The target is a GYD domain-containing protein from a Chloroflexota bacterium.

Target sequence: MPKYVVLVNFTDQGIREQQDTSGRAARTKEREARMKELGVTQEAIYLTMGPYDRVVVWDAPSDEAMATFSLWLGRQGGIRTLTMPAFTGAEAASIQA

Starting minibinder: SSSSSVPVYFKDKNGKEVKLPIRNIADAIAKARAFAKANADDDDFDEEFFDVLSVLFRALREQ

Here is the predicted structure of the unmutated complex.
């Protein structure tokens, strides 16, 4: 399944949401429901030091599915993302010129 | 300025404001862990810890 490396920063709204325990479960449930609709699964997540707050690796069935999920994430208003299609070494070795 | 700590405020599971003054990365990790332990069950601990820690790291970086 295609992989996407996503660099994440929280907006001011996103930071305020993270500071409030009471809404977290509902936002997680909503995000998980959208992922299920699109066939997106989270392979890995890292809290990072530097210019980004997190790096996430998602699996998605297509560029269109990942783009749809990315637009949905942006519309929630809590994060801004930069998305890069990504390959394992094994996948890259099979790419033909 | 204060004695080298940065105050950060959270709203806990009961809606109560909690002040987490942090001095450095190690302090932020310890306080995020304690906050998540108090405010999330075992199944939600990692997400709570991760989210709280992200806020605290951002606050340290913006000093």
């Amino acid at each position: 399944m295609p992989k996407y490396v996503v660099l994440v920063n929280f907006t001011d709204q996103g930071i305020r949401e993270q500071q409030d325990t009471s809404g977290r479960a509902a936002r997680t449930k909503e995000r998980e429901a959208r992922m299920k609709e699109l066939g997106v699964t989270q392979e890995a997540i890292y809290l990072t030091m530097g210019p980004y707050d997190r790096v996430v690796v998602w699996d998605a069935p297509s560029d269109e599915a990942m783009a749809t999920f990315s637009l949905w994430l942006g519309r929630q208003g809590g994060i801004r993302t930069l998305t890069m299609p990504a390959f394992t070494g094994a996948e890259a070795a099979s790419i033909q010129a | 300025s204060s004695s080298s700590s940065v105050p950060v405020y959270f709203k806990d599971k009961n809606g109560k404001e909690v002040k987490l003054p942090i001095r450095n990365i190690a302090d932020a990790i310890a306080k995020a862990r304690a906050f998540a332990k108090a405010n999330a069950d075992d199944d939600d601990f990692d997400e709570e810890f991760f989210d709280v820690l992200s806020v605290l790291f951002r606050a340290l970086r913006e000093q």

All structures and changes in binding here are computed predictions, not laboratory measurements.

What happens if the binder takes F10L+D12A+R58P? Its F10 rests on target Q19, D12 grazes target T21, and R58, in the second helix, reaches the target's I15, D53 and F10 backbone. Predicted binding is far weaker, and the mutant cannot be placed reliably. Proline may disrupt the helix, though the three mutations cannot be judged separately.

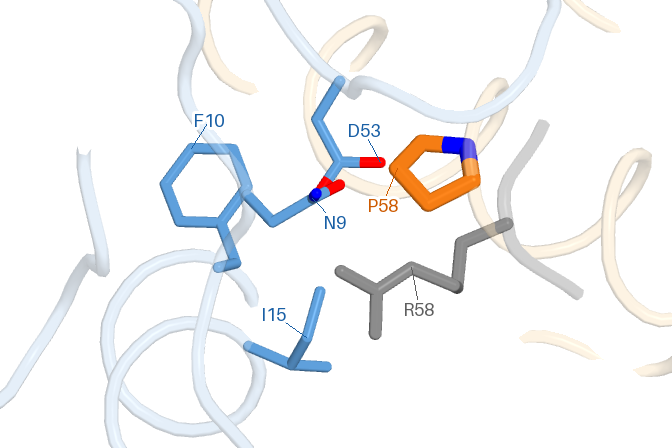
R58P near target F10, I15 and D53, with the old side chain gray, the new one orange and target residues blue. Dashes in these pictures mark polar contacts in a single prediction; only those that persist from model to model count as bonds in the text.

How about E48M? This second-helix glutamate hydrogen-bonds to target T21 and forms a salt bridge with target R24. Predicted affinity hardly moves, so the parent stays. Methionine lies against both residues, and binder D44 picks up a salt bridge to R24, which may compensate.

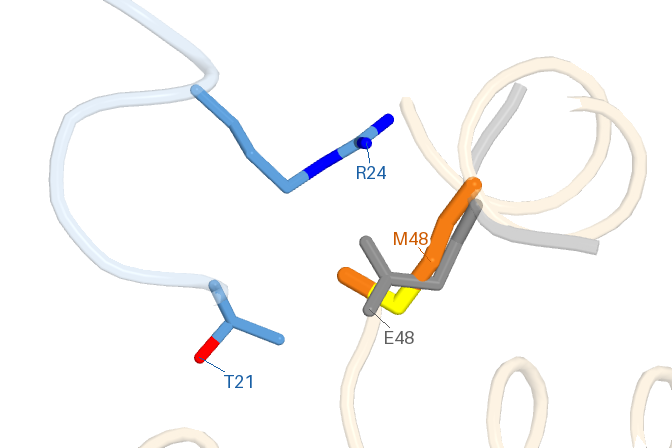
E48M beside target T21 and R24.

What does F57E do? The ring, further along the same helix, lies on target L47 and M49. The mutation is expected to hurt badly, and no dependable complex emerges. A charge is probably costly to bury against these hydrophobic side chains.

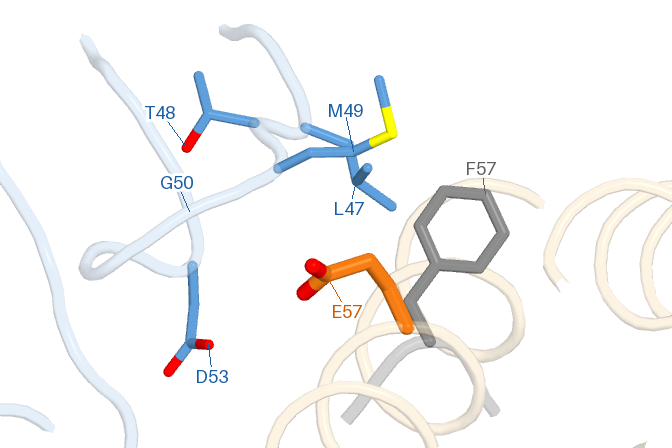
F57E with target L47, M49 and D53.

And F10H+K13Q? Binder F10, on the first strand, touches target Q19, while K13, in a loop, just brushes target T21. Predicted affinity is much lower. With no trustworthy placement, contacts cannot say why, although a more polar ring at position 10 might unsettle the strand.

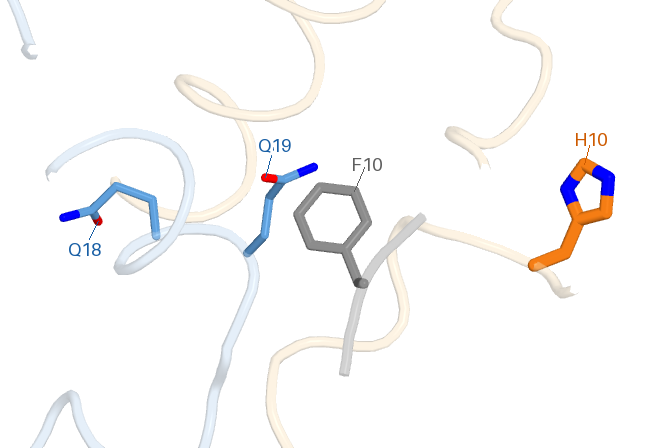
F10H, overlaid on the parent's pose, near target Q18 and Q19.

What would you expect from D51Y? In the second helix, D51 touches target Q18 and forms salt bridges with target R24 and R54. Predicted binding is weaker. Tyrosine reaches all three but makes neither bridge, so the likely cost is less negative charge beside two arginines.

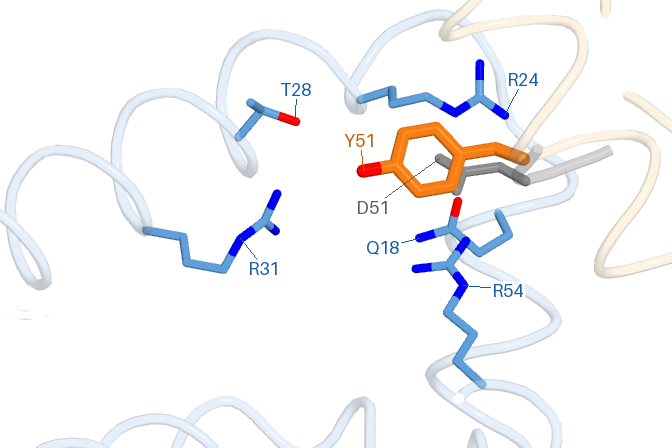
D51Y among target Q18, R24 and R54.

One position over, how does F50R fare? The phenylalanine covers target I45, Y46, L47 and R54. Predicted binding is stronger, and this mutant becomes the parent. Arginine keeps all but Y46 and adds a backbone-mediated hydrogen bond with target R54. Its long stem plausibly preserves the packing while its charged tip tolerates water.

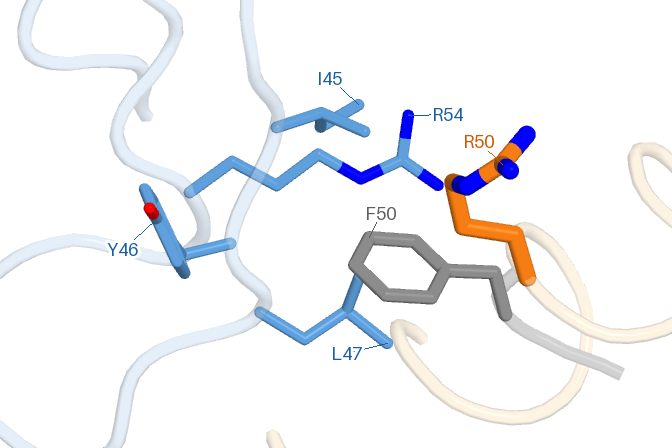
F50R against target I45, Y46, L47 and R54.

Where does D51S+R58H take this parent? Binder D51 pairs with target R24 and R54, and binder R58 with target D53. Predicted affinity is far lower. Serine hydrogen-bonds to target Q18 and touches R24, while histidine retains only target I15. Losing salt bridges at both sites may be the cause, but neither mutation is isolated.

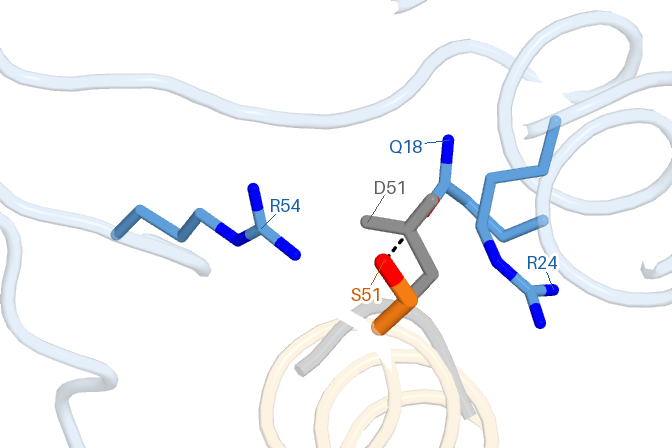
D51S beside target Q18, R24 and R54.

What about F10L+F57Y? Binder F10 meets target Q19, and F57 sits on target L47 and M49. The pair is expected to hurt greatly. Leucine still meets Q19, whereas tyrosine keeps M49, leaves L47 and hydrogen-bonds to the backbone of target G50. Either the lost hydrophobic contact or a less well supported strand could be responsible.

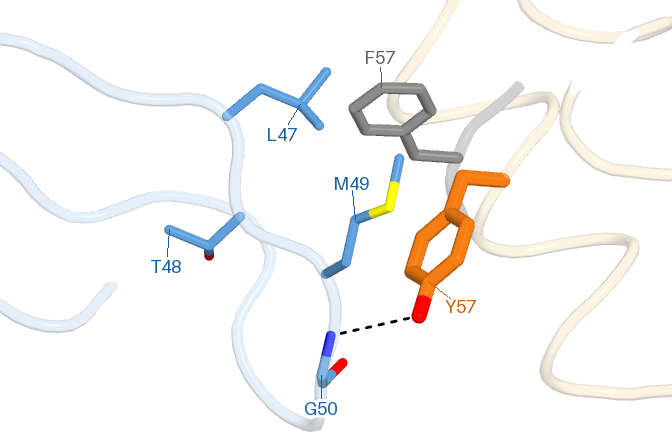
F57Y with target L47, M49 and G50.

How does D51A+S54D play out? Binder D51 holds its two arginine salt bridges, and binder S54, a helical turn away, hydrogen-bonds to target R54. Predicted affinity is higher, and both mutations are carried forward. Alanine fits against target Q18 and R24. The new aspartate touches target F10, hydrogen-bonds to Q18 and bridges to R54, which binder R50 no longer contacts. The acid seems better placed at 54, though only the pair is tested.

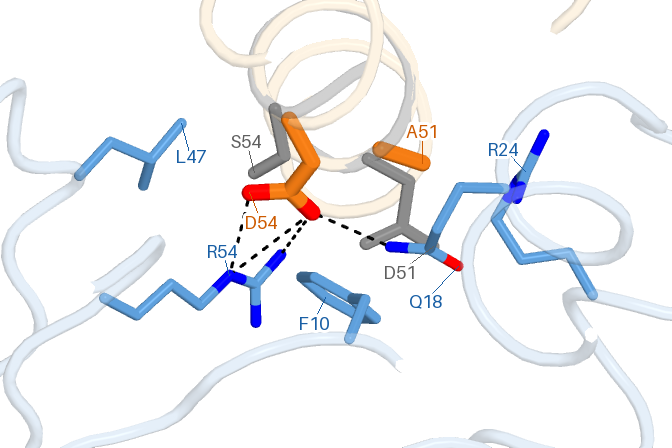
D51A+S54D among target F10, Q18, R24 and R54.

Does Y9S+I25V make a difference? Binder Y9 has a backbone hydrogen bond with target Q19, and I25, in the first helix, leans on target M49. Predicted binding is about the same, and the parent is retained. Serine keeps the bond, which probably needs no particular side chain. Valine scarcely reaches M49, suggesting that this contact adds little.

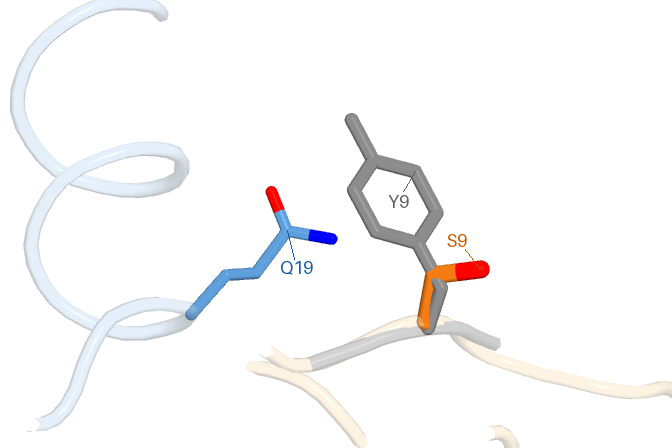
Y9S next to target Q19.

What follows from E47D? This second-helix glutamate touches target T28 and forms a salt bridge with target R31. Predicted affinity stays level, and E47 remains. The shorter aspartate gives up the bridge but hydrogen-bonds to T28, perhaps an even trade.

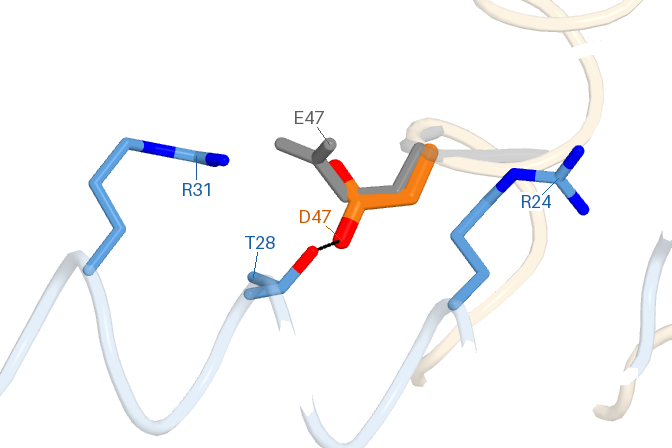
E47D near target R24, T28 and R31.

How would R61F turn out? Near the binder's end, R61 hydrogen-bonds to the backbones of target T48 and G50, touches M49 and pairs with D53. Predicted binding is essentially unchanged, so the parent stands. The ring settles on target M49 and G50, where packing may offset the lost polar bonds.

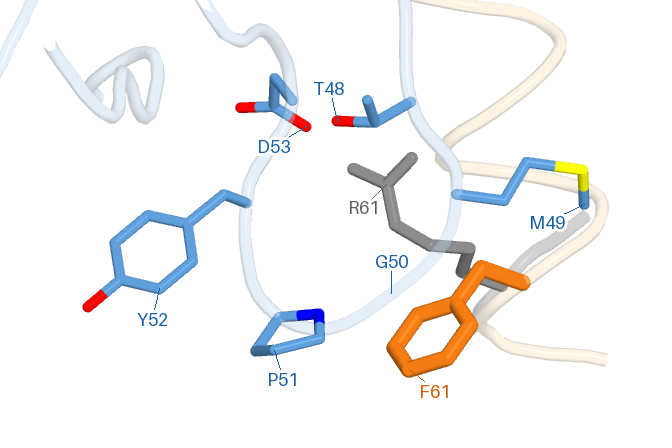
R61F with target T48, M49, G50 and D53.

And what of Y9I+P21E+R61K? Binder Y9 has its backbone bond with target Q19, P21 on the second strand has no lasting target contact, and R61 engages target T48, M49, G50 and D53. The combination is expected to help and becomes the parent. Isoleucine keeps the backbone bond, and E21 still has no steady partner. Lysine keeps the arginine's partners and adds a hydrogen bond to the backbone of target Y52. Its compact charged tip may suit this loop, but the credit could lie with any of the three.

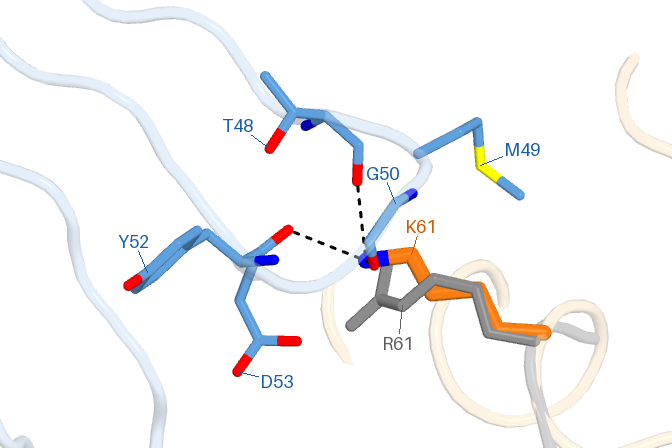
R61K with target T48, G50, Y52 and D53.

What is your guess for D54N+R58I? Binder D54 engages target F10, Q18 and R54, while binder R58 bonds to the target's F10 backbone, touches I15 and pairs with D53. Predicted affinity is lower. Asparagine touches target F10 and L47 and hydrogen-bonds to R54 and the D53 backbone, and isoleucine rests on target F10 and D53. Two salt bridges disappear, and the neutral contacts apparently do not cover the loss.

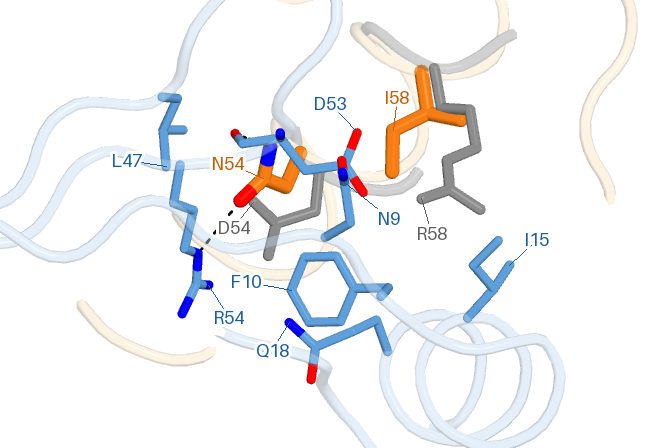
D54N+R58I among target F10, Q18, D53 and R54.

How does E47M+E48L+R58V compare? These three binder residues form salt bridges with target R31, R24 and D53, respectively. Predicted binding is much weaker. Methionine touches target T28, leucine T21 and R24, and valine I15 and D53. All three bridges go, although binder D44 gains one to R24. The losses may add up, and valine is also a poor helix former.

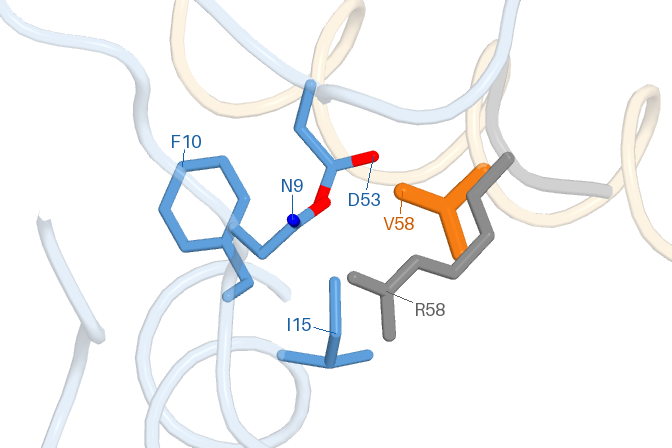
R58V near target F10, I15 and D53.

What does R58M do alone? The arginine again starts with the target's F10 backbone, I15 and D53. Predicted affinity is about equal, and the parent is kept. Methionine lies along I15 and D53 without the hydrogen bond or salt bridge. A long, unbranched side chain may therefore suffice here, and losing this charge alone is unlikely to explain the earlier mutants at 58.

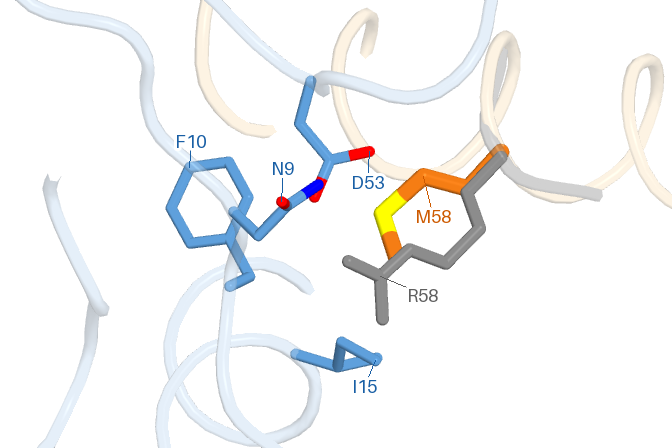
R58M near target F10, I15 and D53.

The best design carries Y9I+P21E+F50R+D51A+S54D+R61K, with a confidently modelled interface and far stronger predicted binding than the start: SSSSSVPVIFKDKNGKEVKLEIRNIADAIAKARAFAKANADDDDFDEEFRAVLDVLFRALKEQ

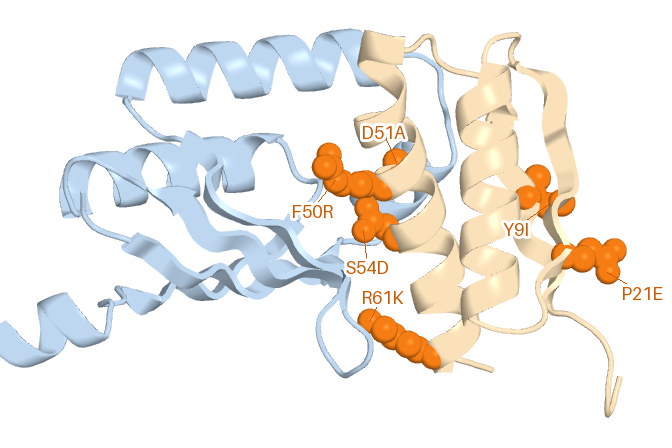
The final complex, with the target pale blue, the binder pale orange and side chains that differ from the start as orange spheres.

So what does this target want? The predictions favor a binder strand, at positions 9 to 11, that makes backbone hydrogen bonds with target Q19 and T21, together with a helix that supplies most side-chain contacts. On that helix they favor arginine at 50 over target I45 and L47, a small residue at 51 combined with aspartate at 54 facing target R54, and phenylalanine at 57 on target L47 and M49. Position 58 accepts arginine or methionine along target I15 and D53. Lysine at 61 fits the backbone around target G50, though charge there appears optional.

Binder positions 9, 25, 47 and 48 tolerate some change. The predictions argue against an acid at 57, removing the acid at 51 without supplying one at 54, and stripping several salt bridges at once. Replacing binder F10, or putting proline, histidine or a β-branched residue at 58, also looks risky, though these appear only alongside other mutations.